# Nanobody substitutions against ribosomal protein bS6

The target is small ribosomal subunit protein bS6 from a Cloacimonadota bacterium: MRNYEMMIIINTDLSEEDIDKTIDGVTNLIKENNGKISDIDRWGKRHLAYPINKKKEAYYYIIYFQIDSEKIIELEKKYKLMENILRYLILISK

The starting nanobody, numbered sequentially along its chain, was: DVQLVESGGGLVQPGGSLRLSCAASESMSNFNAWAWYRQGPGEQRELVAVIFGERLLVYADSVKGRFTISRDNAKNMVYLLMSNLRPEDTAVYYCNRRTTSPWGQGTQVTVSS

Folding the sequences together gives this model.
């Protein structure tokens, strides 16, 4: 098992409930592959149902987790299919 | 805990440039993620720019093309280069590596119209 960090950027058009479901989907895939979640750090403001002062926010998360390195490719295959994930990058944690 | 000190703010005219600096108390090479936030008058703190690792750079739509985040691990510094500044960029700017970490005092940027 190794320590990883993943930055994930989630569609700004989602409701708060759908964002939570997307994050749950992301973390459940890690757990299903015998990984462990260490922490979830929310970086961006939640996107409101309508803009305040015409500002829009993206939802940015850093997920800290442990998993066997050979499982990373399986995670990435699944994350590429999740349409609510705009971008992701997985890096080894130091 | 990593301590962060923001600097480089000031009064600037529209169209001007500033470089903000964030000094870290420990080696930045230990951490992949760094961000700049800002809080304007009467507004909530908002994410402005993120650097993750060396190459994943993310910007708020309002600053894309005008602001550049960078890091210098040798100097333990994160920078925000701001160009073509507008009055709406007026805010206190903060850097942080985690939202659960303590916030610094920030650095004030004022763009006078």
């Amino acid at each position: 098992m190794r320590n990883y960090e993943m930055m994930i950027i989630i569609n700004t058009d989602l409701s708060e409930e759908d964002i939570d479901k997307t994050i749950d989907g992301v973390t459940n895939l890690i757990k299903e592959n015998n990984g462990k979640i260490s922490d979830i750090d929310r970086w961006g403001k939640r996107h409101l149902a309508y803009p305040i002062n015409k500002k829009k926010e993206a939802y940015y998360y850093i997920i800290y987790f442990q998993i066997d390195s050979e499982k990373i490719i399986e995670l990435e295959k699944k994350y590429k299919l999740m349409e609510n994930i705009l971008r992701y990058l997985i890096l080894i944690s130091k | 805990d990593v301590q962060l000190v923001e600097s480089g703010g000031g009064l600037v005219q529209p169209g001007g440039s500033l470089r903000l600096s964030c000094a870290a108390s420990e080696s930045m090479s230990n951490f992949n993620a760094w961000a700049w936030y800002r809080q304007g008058p009467g507004e909530q703190r908002e994410l402005v720019a993120v650097i993750f690792g060396e190459r994943l750079l993310v910007y708020a739509d309002s600053v894309k093309g005008r602001f550049t985040i960078s890091r210098d691990n040798a100097k333990n510094m994160v920078y925000l280069l701001m160009s073509n500044l507008r009055p709406e960029d007026t805010a206190v700017y903060y850097c942080n590596r985690r939202t659960t970490s303590p916030w610094g005092q920030g650095t004030q940027v004022t763009v006078s119209s």

All structures and binding effects described here were computed, and none was measured.

## CDR2 and CDR3 against the target's strands

The first design combined Phe52→Leu, Tyr59→Leu and Thr99→Phe, and predicted affinity decreased sharply. It could not be placed reliably on the target. Originally, Phe52 in CDR2 rested on target Glu5, Met6, Met7, Leu89 and Leu91, while Thr99 in CDR3 hydrogen-bonded to target Asp41 and Arg42. A smaller side chain at 52 and the loss of a hydroxyl at 99 could both have mattered.

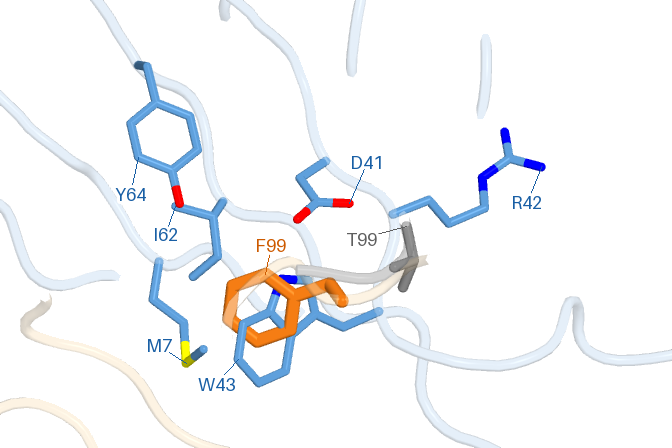
Thr99→Phe overlaid on the earlier pose near target Asp41, Arg42 and Trp43, with the old side chain gray, the new one orange and target residues blue. These views use one predicted model apiece and draw its polar contacts as dashes; only those that persist from model to model count as bonds in the text.

Phe52→Ile, Arg97→Tyr and Thr100→Val were also predicted to diminish binding greatly, leaving no dependable pose. Arg97 and Thr100 had only grazed the target, so suspicion fell on position 52, where branched isoleucine lacks the ring's broad face.

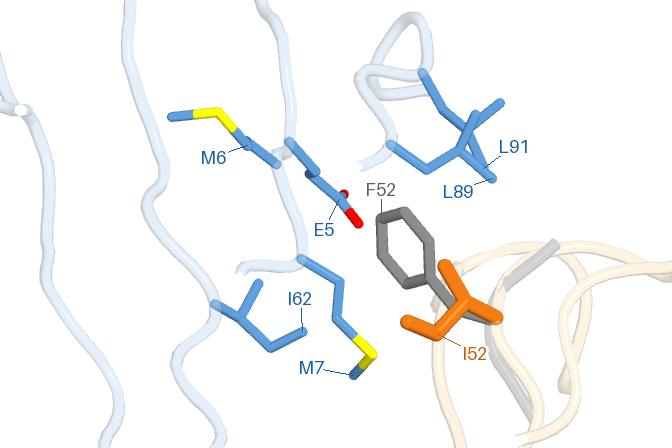
Phe52→Ile overlaid on the earlier pose near target Met7, Leu89 and Leu91.

With Phe52→Trp, Leu57→Glu and Tyr59→Leu, predicted binding was reduced, and the pose was again uncertain. Leu57 and Tyr59 had made little contact. Tryptophan is aromatic too, but may have been too bulky for this site.

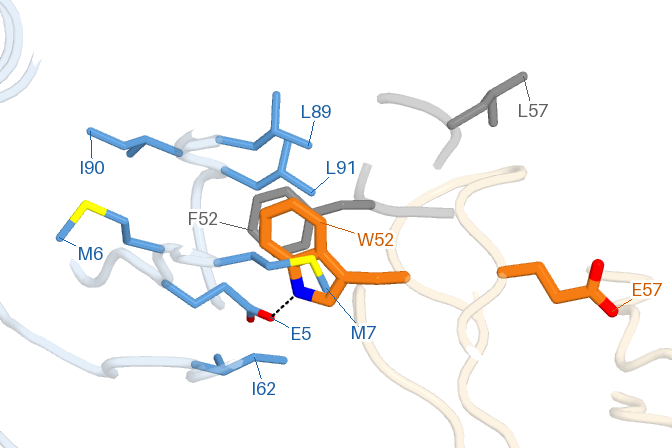
Phe52→Trp and Leu57→Glu with target Met7, Leu89 and Leu91.

## Around target Glu5 and Trp43

Ala33→Thr, Val58→Ile and Thr99→Arg were predicted to boost binding, and this design became the current lead. Ala33 in CDR1 had simply leaned on target Trp43, whereas threonine added backbone and side-chain hydrogen bonds to target Glu5. The longer Ile58 gave up target Ile9 but reached Met7, Trp43 and Arg46 as well as Tyr60. Arg99 kept two of threonine's hydrogen bonds. The pose also shifted, bringing binder Asn30 against target Lys94, so no single substitution could be credited.

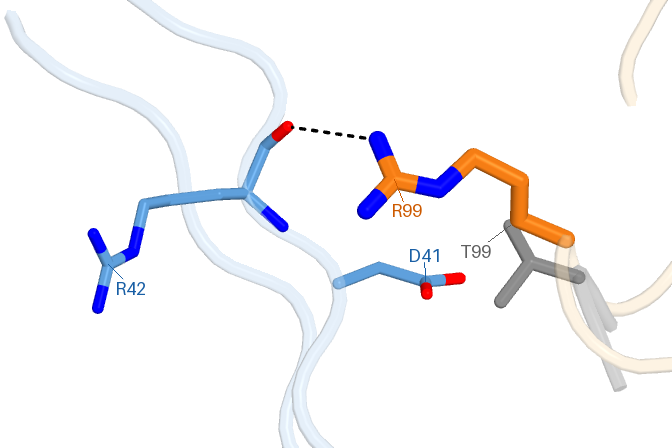
Thr99→Arg near target Asp41 and Arg42, with the old binder overlaid on the new pose.

Predicted affinity fell steeply when the current lead received Thr33→Ala, Arg55→Asp and Thr100→Ser. Ala33 still touched target Trp43 but lost both bonds to Glu5, and Ser100 lacked the bond Thr100 now made to target Asp39. Position 55 had no lasting contact either way. This suggested, without proving, that Thr33's hydroxyl was valuable.

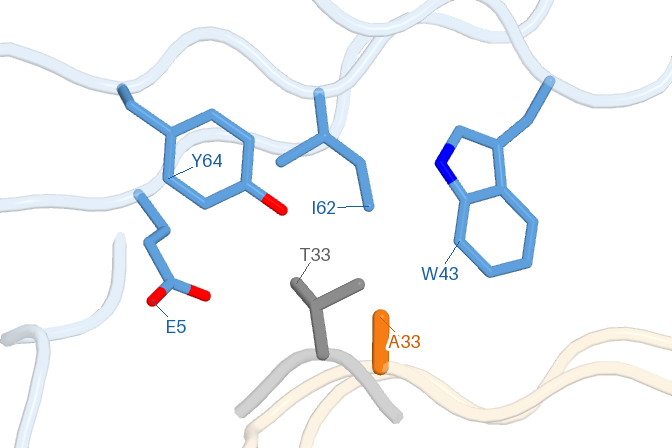
Thr33→Ala beside target Glu5 and Trp43.

## The CDR2 face

Phe52→Met, Arg98→Met and Thr100→Ser greatly reduced predicted binding. Met52 retained most of the ring's partners but missed target Ile62. Met98 still lay against target Tyr64, and Ser100 kept the bond to target Asp39. These small contact changes hardly explained the loss, though a flexible methionine may fit less snugly than a rigid ring.

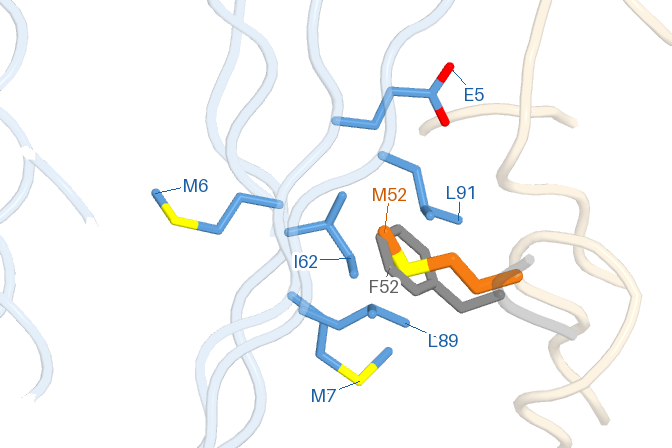
Phe52→Met among target Met7, Ile62, Leu89 and Leu91.

Combining Phe52→Met with Ile58→Val and Tyr59→Phe likewise gave a large decrease in predicted affinity. Met52 missed target Ile62 and Leu89, and the shorter Val58 lost target Met7 and Arg46. Thinner packing apparently outweighed a new salt bridge from binder Arg99 to target Asp41.

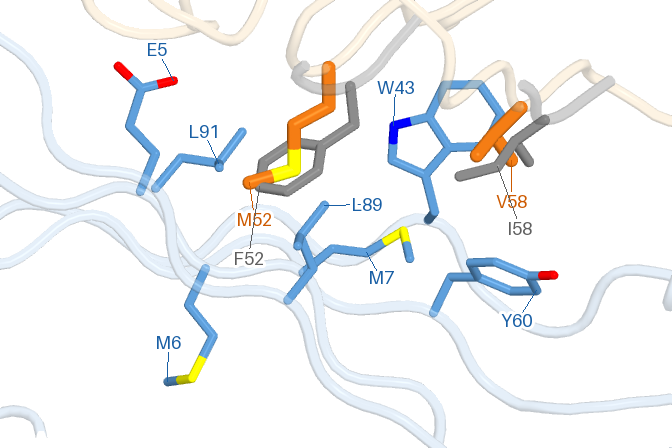
Phe52→Met and Ile58→Val near target Met7, Trp43 and Tyr60.

For Phe52→Pro, Gly53→Asp and Leu56→Ile, predicted binding was much reduced and no reliable pose emerged. Proline removed the ring, and replacing the adjacent glycine may have strained the loop while placing a charge near target Leu91.

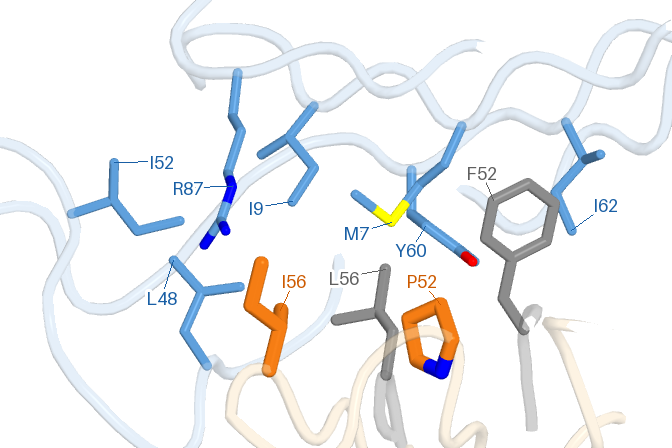
Phe52→Pro and Leu56→Ile with target Met7, Tyr60 and Ile62.

## CDR1 and CDR3 at the polar margins

Asn32→Glu, Val50→Pro and Arg98→His were predicted to diminish binding severely, and the complex could not be modelled with confidence. Asn32 had hydrogen-bonded to target Glu5 and the Ile92 backbone, so glutamate there risked charge repulsion. Proline may also have distorted the strand where Val50 met target Trp43.

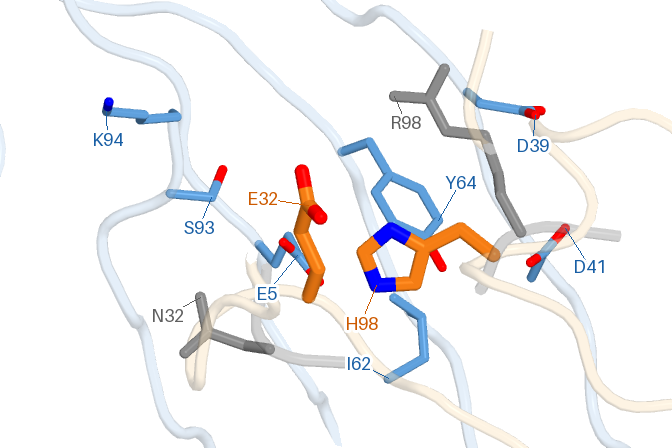
Arg98→His and Asn32→Glu overlaid on the earlier pose near target Glu5, Asp39 and Tyr64.

Predicted affinity decreased with Phe31→Asp, Leu56→Ala and Arg98→Lys. Asp31 put a negative charge close to target Glu5, a plausible penalty. Ala56 lost target Met7, although binder Leu57 took up that contact. Lys98 still lay on target Tyr64, but its neighbours Arg97 and Thr100 lost their hydrogen bonds to target Tyr64 and Asp39, respectively.

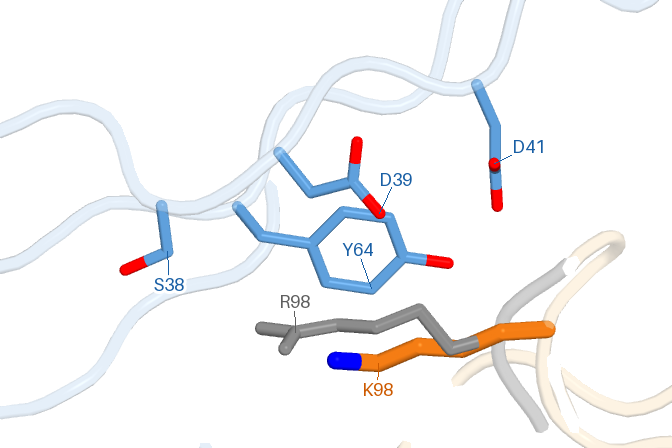
Arg98→Lys near target Asp39, Asp41 and Tyr64.

Phe31→Tyr, Arg97→Asn and Arg99→Gln also reduced predicted binding. None of the new residues held a stable contact, and the bonds from positions 97 and 99 to target Tyr64, Asp41 and Arg42 disappeared, as did binder Asn30's hold on target Lys94. Removing two positive charges may have weakened attraction to this acidic edge.

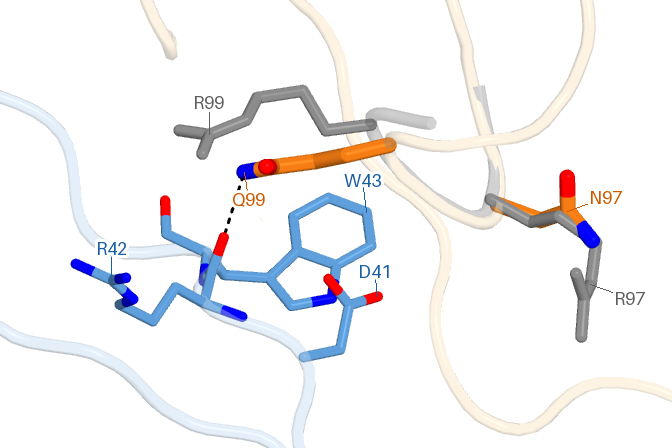
Arg99→Gln and Arg97→Asn near target Asp41, Arg42 and Trp43, with the old binder overlaid on the new pose.

## Where CDR1 and CDR2 meet the sheet

Thr33→Arg, Phe52→Arg and Ile58→Thr lowered predicted affinity drastically, with no trustworthy pose. All three positions had packed against the target, so the design probably forced charged or polar groups onto a largely nonpolar surface.

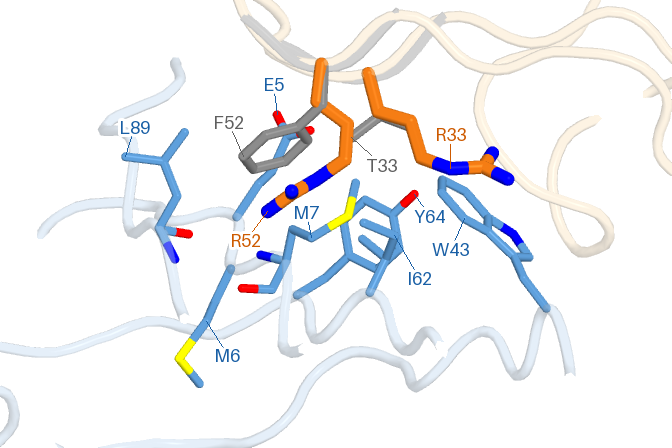
Phe52→Arg and Thr33→Arg overlaid on the earlier pose near target Glu5, Met7 and Trp43.

After Phe31→Thr, Phe52→Asn and Arg98→Gln, predicted binding was greatly reduced and the placement was unreliable. A small amide seemed a poor substitute for the ring that had covered target Met7, Leu89 and Leu91.

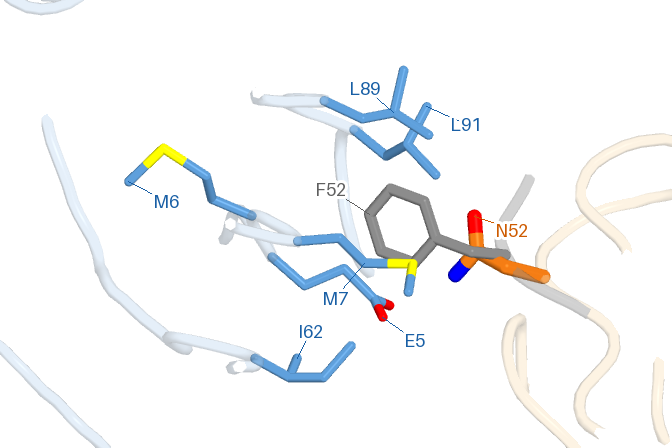
Phe52→Asn with target Met7, Leu89 and Leu91.

A large predicted loss also followed Asn32→Arg, Phe52→Ser and Arg97→Ile, again without a settled pose. Serine would leave the same patch mostly uncovered, and arginine may have been too long to reproduce Asn32's bond to the target Ile92 backbone.

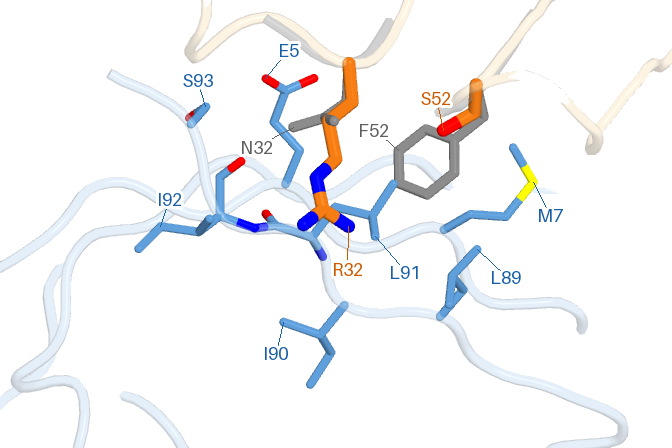
Phe52→Ser and Asn32→Arg overlaid on the earlier pose near target Glu5, Leu91 and Ile92.

Thr33→Arg, Phe52→Tyr and Arg97→Leu were predicted to diminish binding strongly. Tyr52 preserved most of the ring's packing and added a hydrogen bond to target Glu5. However, Arg33 lost threonine's bonds to that residue, Leu97 let go of target Tyr64, and binder Asn30 left target Lys94. Tyrosine itself was therefore not necessarily at fault.

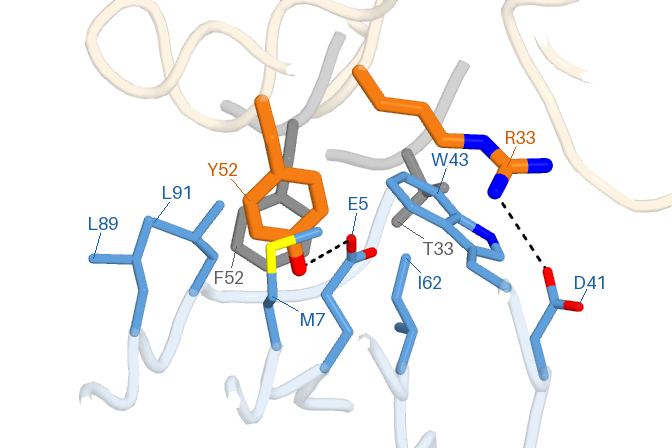
Phe52→Tyr and Thr33→Arg near target Glu5, Met7 and Trp43.

## The rim of the interface

With Met28→Ile, Leu56→Val and Thr100→Ser, predicted affinity increased, and this design became the current lead. Position 28 made no lasting contact before or after. Val56 released target Met7 while binder Leu57 picked it up, and Ser100 preserved the bond to target Asp39. The contacts did not clearly explain the gain, but Thr100→Ser was evidently tolerable in this combination.

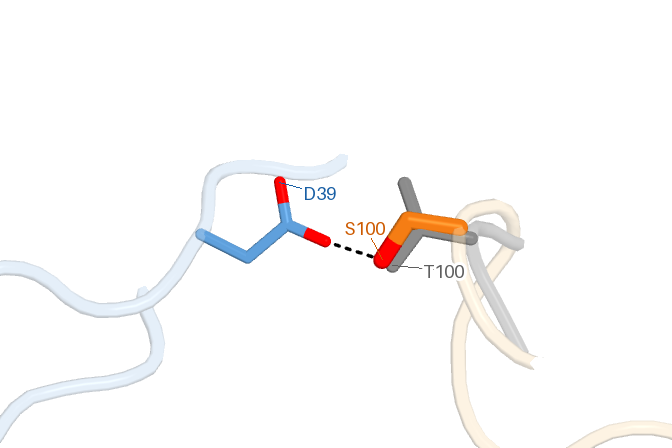
Thr100→Ser beside target Asp39.

## What the target wants

That design was the best overall, with a confidently modelled interface and predicted binding far above the start. It carried Met28→Ile, Ala33→Thr, Leu56→Val, Val58→Ile, Thr99→Arg and Thr100→Ser: DVQLVESGGGLVQPGGSLRLSCAASESISNFNTWAWYRQGPGEQRELVAVIFGERVLIYADSVKGRFTISRDNAKNMVYLLMSNLRPEDTAVYYCNRRRSSPWGQGTQVTVSS

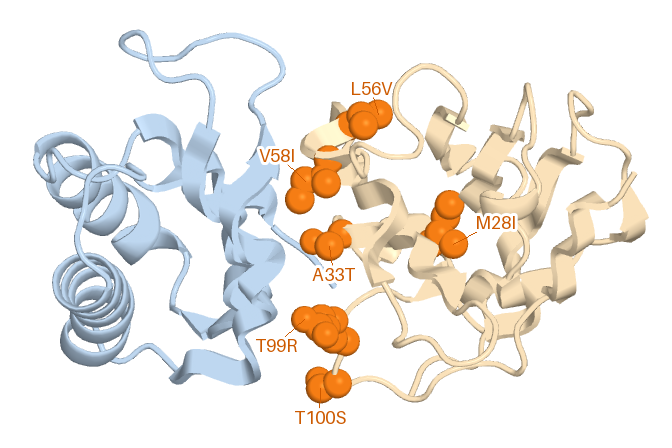
The final complex, with the target pale blue, the binder pale orange and side chains that differ from the start as orange spheres.

The predictions favored a nonpolar CDR2 face: Phe52 over target Met7, Ile62, Leu89 and Leu91, Leu57 on target Met7, and Val50 and Ile58 against target Trp43. Every design that replaced Phe52 fared worse, although each carried other substitutions too.

Around that core, they favored small hydrogen-bonding residues in CDR1, with Asn32 and Thr33 at target Glu5 and Asn30 at target Lys94. In CDR3, they favored arginines at 97 to 99 along target Tyr64, Asp39 and Asp41, plus a small hydroxyl side chain at 100. They disfavored acidic residues near target Glu5, arginine at 32 or 33, proline at 50 or 52, and smaller or polar side chains in place of Phe52 and Ile58.